# Design review: a minibinder for a methylated-DNA-protein-cysteine S-methyltransferase DNA binding protein

A tryptophan just ahead of a run of three glycines marked the binding site on this target, a methylated-DNA-protein-cysteine S-methyltransferase DNA binding protein. Two more tryptophans followed, and charged helices flanked the patch. All structures and effects on binding described here came from computational models of the complex, not from experiments.

Target sequence: MQQEPDEFAELVLEVAERIPPGRVLSYGDVAELLGRGGPRQVGRVMARWGGGVPWWRVIRADGSPPPGHEVRALQEYLAEGTPLGQDGTRVDMRRARWDGRS

Starting minibinder, 72 residues: MDFERFLNSVDPEKGGIELAEYAARVIARGLEDEALRFLEENEDKYGELAVQYLFFLRRFREKGQLKYYLRR

In silico complex, binder last:
Amino acid sequence: MQQEPDEFAELVLEVAERIPPGRVLSYGDVAELLGRGGPRQVGRVMARWGGGVPWWRVIRADGSPPPGHEVRALQEYLAEGTPLGQDGTRVDMRRARWDGRS
Amino acid sequence: MDFERFLNSVDPEKGGIELAEYAARVIARGLEDEALRFLEENEDKYGELAVQYLFFLRRFREKGQLKYYLRR
């Protein structure tokens, strides 16, 4: 059994580390950027290993941060200037989505 | 800090953010050697969590990510 992140997990974490402050990707966006896997597989990597990267920048497609971490994620969004939706509880994905370049 | 109580509450497949936050607090309190010794003495019980903890510790030191968990 693999005890450390495998190649796919390392690629996911590397993408997460490259997302600039104020930008986000959905789990599906990460999979599309990598050209492999899907949102479920990306989510599993983030749940196991994402604590060591800016995990608040990899979120659900509806703009919701990981369950149970909403307060901490919101603090980071406010600090980074991440566009929020009208009710202030979700990220505005249309404005915040990173284009994968920087 | 009650290492055993916390570690018994963490699912290694789902609790990576919580474990990383705990690791950061352990480091902030200067207790990382004590935590590592506890995990080494209890490796049979916590093997996967020890691997995750070491992974987060290395990333915190190599990538500078600890600042996200210790800022005020």

The binder met this tryptophan, W49, with helix 3, while helices 2 and 4 reached the target's W55 and W56, respectively. Each variant was built on and compared with the best design so far, called the working design.

## 1. V51Q

Binder V51, in helix 3, rested against Q3 and E4 near the target's N-terminus. Glutamine here was predicted to be neutral and was not kept. It retained only the Q3 contact, suggesting that the contact with E4 contributed little.

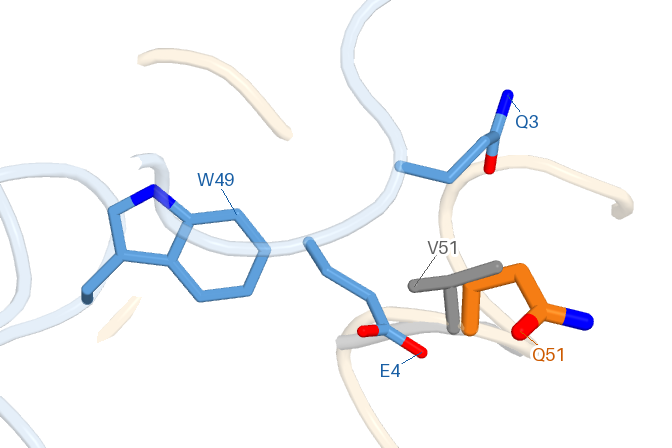
V51Q with target Q3, E4 and W49, showing the old side chain in gray, the new one in orange and target residues in blue. Here and below, any dashes link polar atoms that lie close in one sampled model; the text counts only contacts that most of the models share.

## 2. R71K

In helix 4, binder R71 formed a salt bridge with target E76. The lysine variant scored level with the working design, so arginine stayed. Lysine kept the charge but found no stable partner, which implied that this bridge was dispensable.

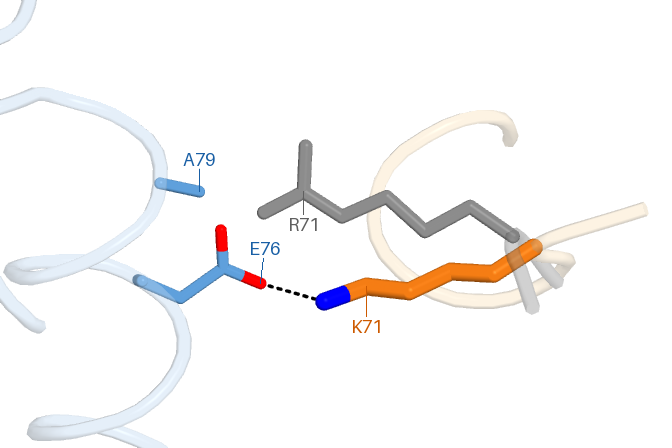
R71K beside target E76 and A79.

## 3. F55V

The ring of binder F55, in helix 3, lay against target P5, L13 and W49. Valine left the modelled interface about as good as before and was not adopted. It still reached P5 and W49, while binder R59 gained contact with L13, perhaps compensating for the smaller side chain.

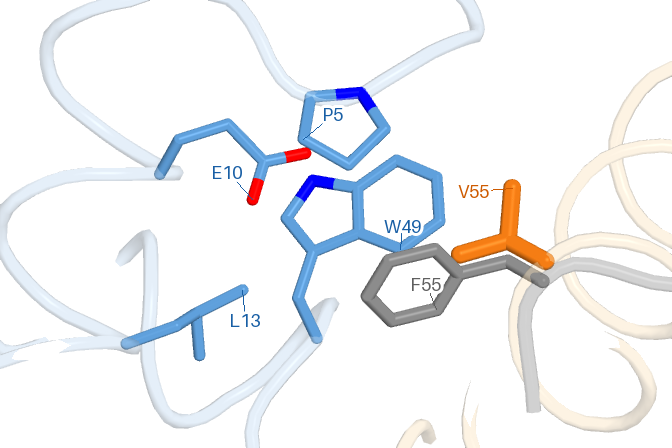
F55V among target P5, E10, L13 and W49.

## 4. A50R

Binder A50, in helix 3, had no persistent contact with the target. With arginine, the modelled interface improved, and A50R entered the working design. R50 made no lasting contact either, and the only addition was a normally unfavorable approach of binder R72 to target R72. The contacts did not explain the gain.

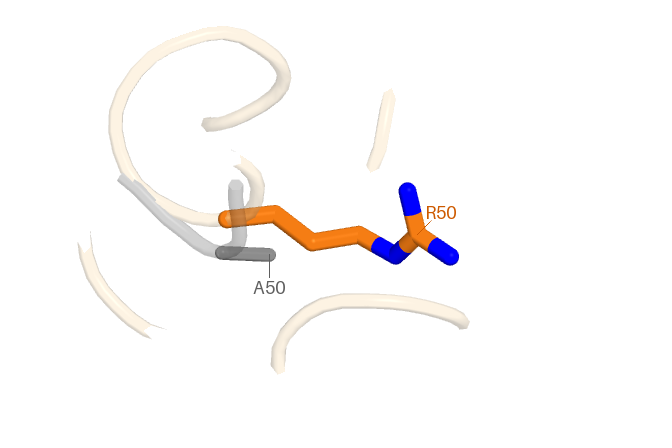
A50R, with no target residue near enough to be drawn.

## 5. E13I and Y69T

Binder loop residue E13 grazed target A47 and R48. Binder Y69, in helix 4, lay against target G51 and hydrogen-bonded to its backbone and to W55. The pair of substitutions was predicted to be deleterious and was dropped.

I13 only brushed target R44, A47 and R48, and T69 held none of the tyrosine's contacts. Threonine was probably too short to place its hydroxyl at the same site, although neither substitution was tested alone.

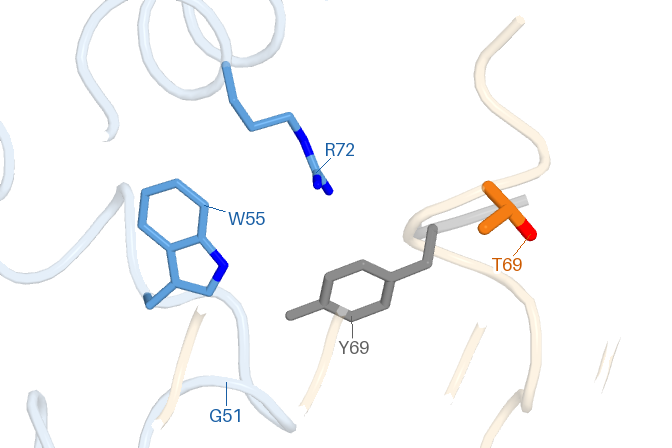
Y69T with target G51, W55 and R72.

## 6. Q65F

Binder Q65, in helix 4, touched target G52. The phenylalanine variant scored above the working design and replaced it. The ring extended across target G52, V53, P54 and W56, while binder R59 exchanged its salt bridge with target E10 for a hydrogen bond to the G52 backbone. This largely nonpolar stretch probably suited a broad aromatic face better than a polar amide.

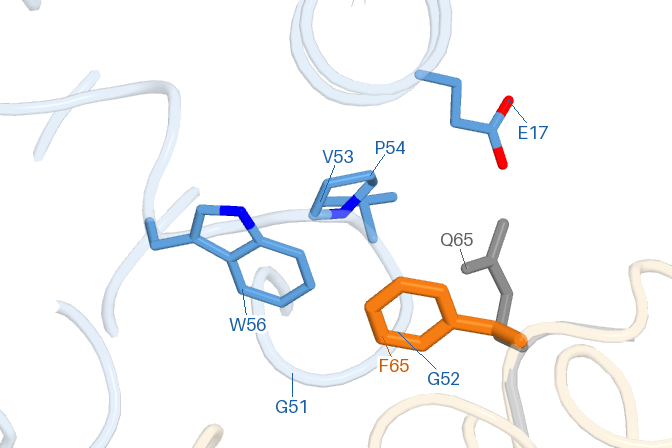
Q65F with target E17, G51, G52, V53, P54 and W56.

## 7. K63R

At this stage binder K63, in helix 3, made only glancing contact with target E17. Arginine was predicted to be neutral, and the working design was unchanged. R63 formed a salt bridge with E17, but competition from water may have left that pairing little net value.

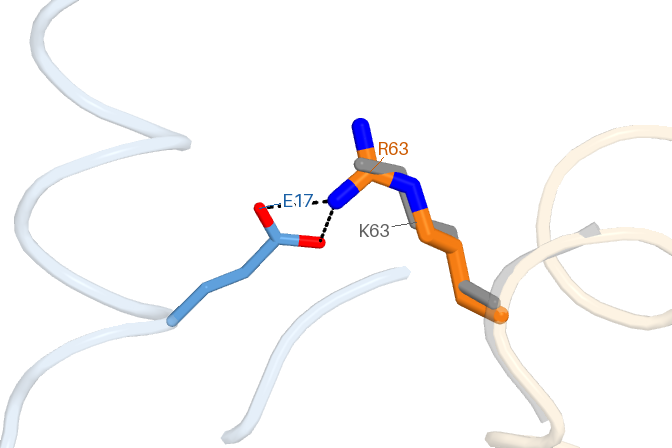
K63R beside target E17.

## 8. P12E

Binder P12, in the loop before helix 2, lightly touched target R48. The modelled interface deteriorated with glutamate, so proline remained. E12 likewise only skimmed R48, forming no salt bridge despite the opposite charge. The contacts offered no explanation, though proline's rigidity may have helped to shape the loop.

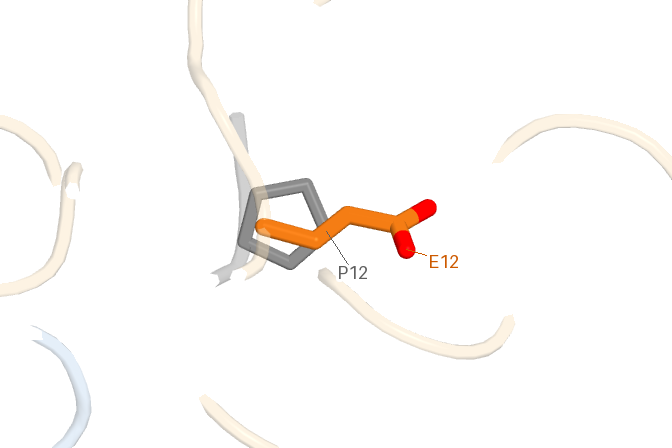
P12E, with no target residue within drawing range.

## 9. R58K

From helix 3, binder R58 just reached target E4. Lysine made no appreciable difference to the prediction and was not retained. K58 had no consistent target contact, so the original touch was probably unimportant.

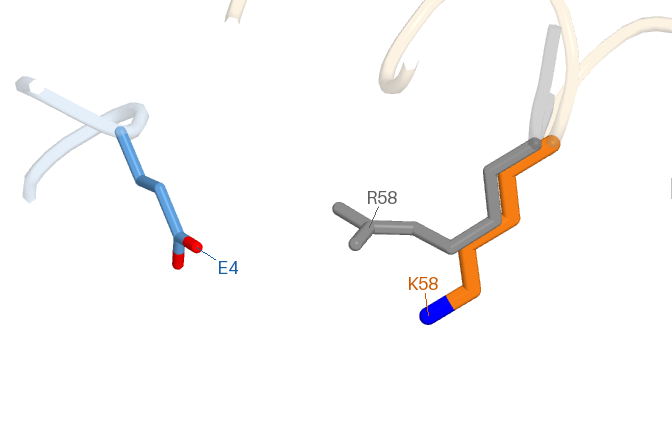
R58K and target E4.

## 10. E18Y

Binder E18, in helix 2, leaned on target H69 and hydrogen-bonded to it. The tyrosine variant scored about the same and was set aside. Y18 stayed against H69 but bonded to the backbone of target G68, apparently an even trade.

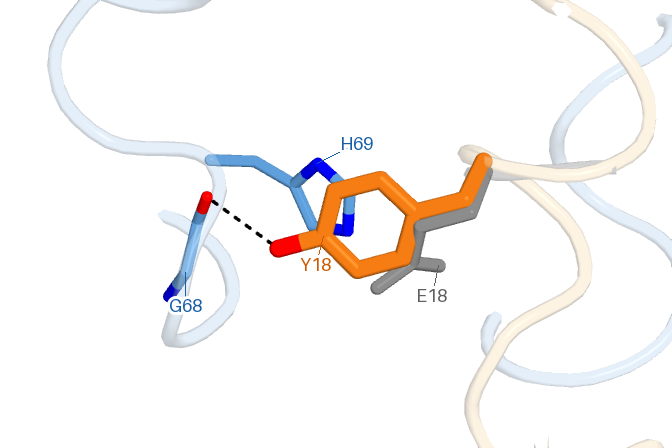
E18Y next to target G68 and H69.

## 11. I17M

Binder I17, in helix 2, nestled among target W55, P66 and H69. Methionine scored below the working design, which kept isoleucine. M17 reached the same residues, so a lost partner was not the cause. A compact, branched side chain may have fitted this spot better than a longer, flexible one.

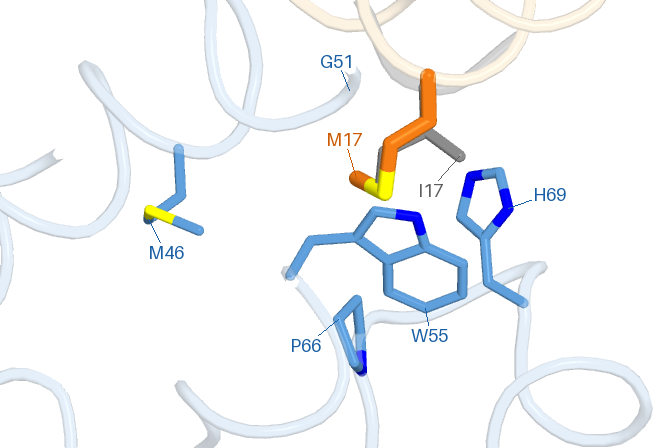
I17M among target M46, G51, W55, P66 and H69.

## 12. I17Y and F55V

This variant altered binder I17, which contacted target W55, P66 and H69, and binder F55, which contacted P5, L13 and W49. The modelled interface deteriorated sharply, and neither substitution was carried forward.

Y17 kept the old partners, added target M46, A47 and G50, and hydrogen-bonded to the M46 backbone, while V55 again lost L13. F55V alone had been neutral in an earlier background, so the bulky tyrosine may have disturbed the fit despite its extra contacts. A joint effect could not be excluded.

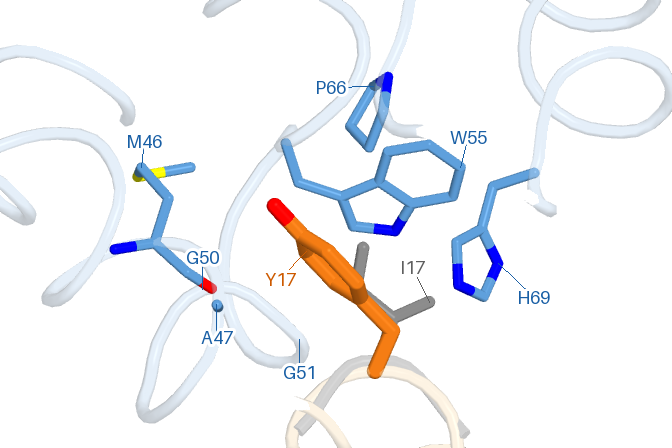
I17Y with target M46, A47, G50, G51, W55, P66 and H69.

## 13. V51T

Binder V51, still against target Q3 and E4, was exchanged for the similarly shaped threonine. The substitution was predicted to be neutral, and valine stayed. T51 preserved both contacts. Together with V51Q, this suggested that the target's polar N-terminal segment was fairly indifferent to polarity at this position.

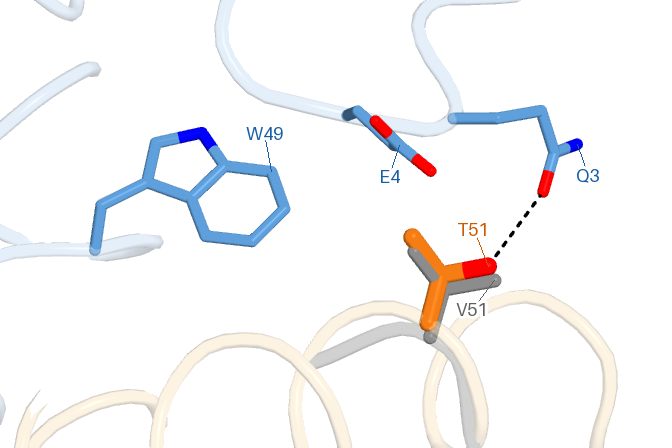
V51T near target Q3, E4 and W49.

## 14. E18I and E21R

In helix 2, binder E18 hydrogen-bonded to target H69, and binder E21 formed a salt bridge with target R72. The double variant scored below the working design and was discarded.

I18 scarcely reached H69, R21 put a positive charge near target R72, and binder I17 lost contact with P66. Charge repulsion and looser packing were both plausible causes, and this variant could not separate them.

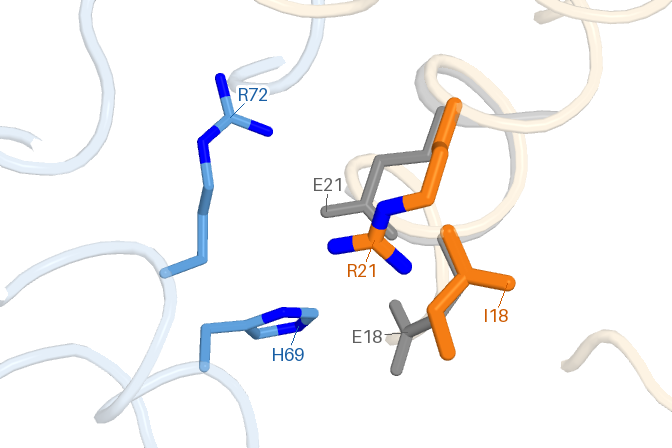
E18I and E21R with target H69 and R72.

## 15. A35F

Binder A35, in helix 3, made no regular contact with the target. Phenylalanine was predicted to be beneficial and joined the working design. F35 did not engage the target either, leaving the gain unexplained by contacts. An effect on the binder's own helix packing was one possibility.

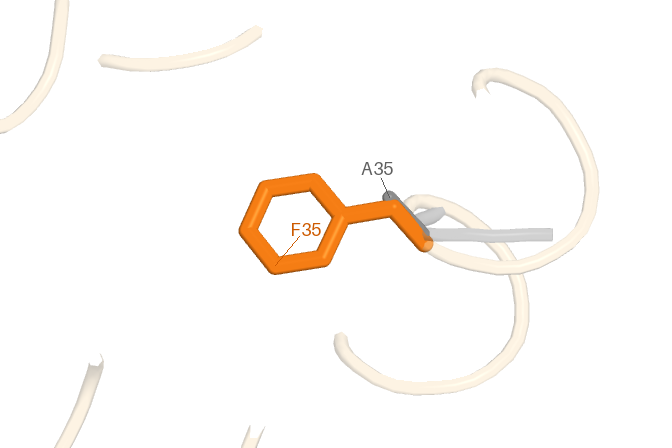
A35F, with no target residue close enough to appear.

## 16. E13D

Binder loop residue E13 brushed target R44, A47 and R48. The modelled interface held steady with aspartate, which was not taken up. D13 formed a salt bridge with R48, but ion pairing from a loop may have offered little over hydration.

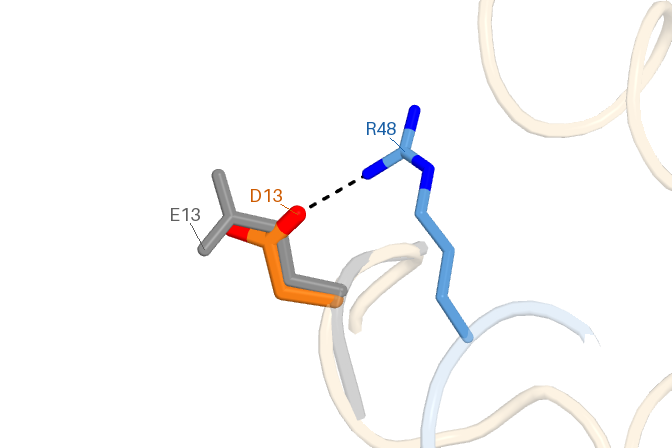
D13, from the E13D substitution, beside target R48.

## 17. K63R and K67S

Binder K63 now formed a salt bridge with target E17, while binder K67, in helix 4, had no stable target partner. With both substitutions the modelled interface improved, and both were kept.

R63 preserved the bridge and also lay against E17, whereas S67 remained unengaged. Binder R59 gained a salt bridge to target E10 and contact with L13 but left G52. Binder Y68 gained contact with target E76 and lost a backbone hydrogen bond to target R72. These shifts may have helped, but neither substitution could take sole credit: K63R had been neutral earlier, and K67S was never tried alone.

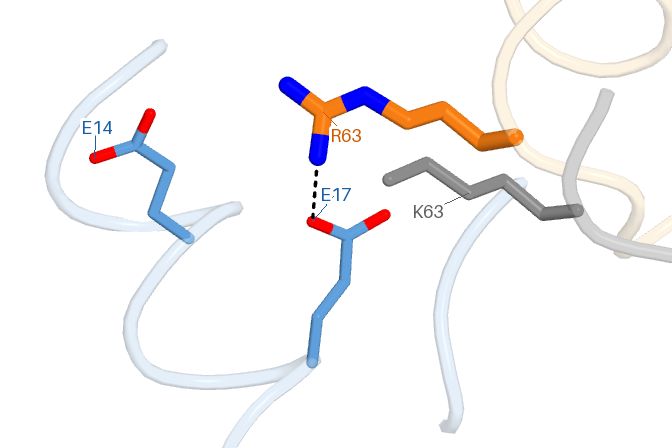
K63R with target E14 and E17.

## The final design

Variant 17 was the best overall, carrying A35F, A50R, K63R, Q65F and K67S. It scored far above the starting design, and its interface was predicted with confidence.

Final sequence: MDFERFLNSVDPEKGGIELAEYAARVIARGLEDEFLRFLEENEDKYGELRVQYLFFLRRFRERGFLSYYLRR

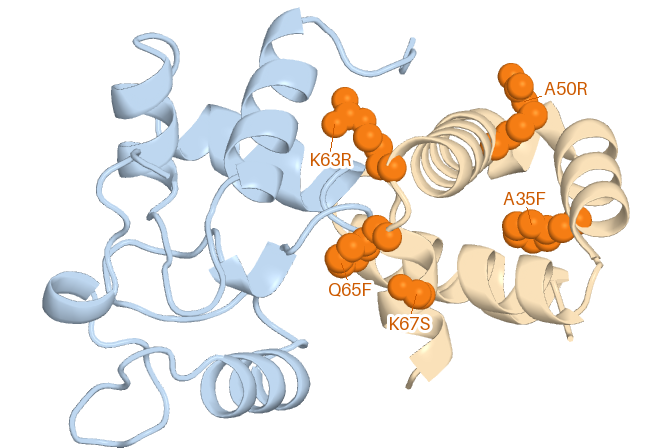
The final complex, with the target in pale blue, the binder in pale orange and side chains that differ from the start as orange spheres.

## What the predictions favored

The predictions favored nonpolar cover over the target's tryptophans and glycine-rich loop. Binder F55 and F56 covered W49, I17 met W55, Y68 met W56, and Y69 lay on G51. Phenylalanine at binder position 65, spanning target G52 to P54 and W56, gave the gain most readily traced to a contact. Binder G16, Q52 and Y69 added hydrogen bonds to the target backbone.

Around this core, the best model paired binder E13 and E21 with target R48 and R72, respectively, and binder R59 and R63 with the acidic patch at target E10 and E17. Single substitutions that made or broke a peripheral salt bridge were neutral, as were those tried at binder positions 18, 51, 55 and 58. Binder F35 and R50 were favored without direct contact.

The models argued for keeping a compact, branched isoleucine at binder position 17 and proline at 12. With less certainty, because the substitutions came in pairs, they argued against a bulky ring at 17, a short side chain at 69, and a positive charge at 21 facing target R72.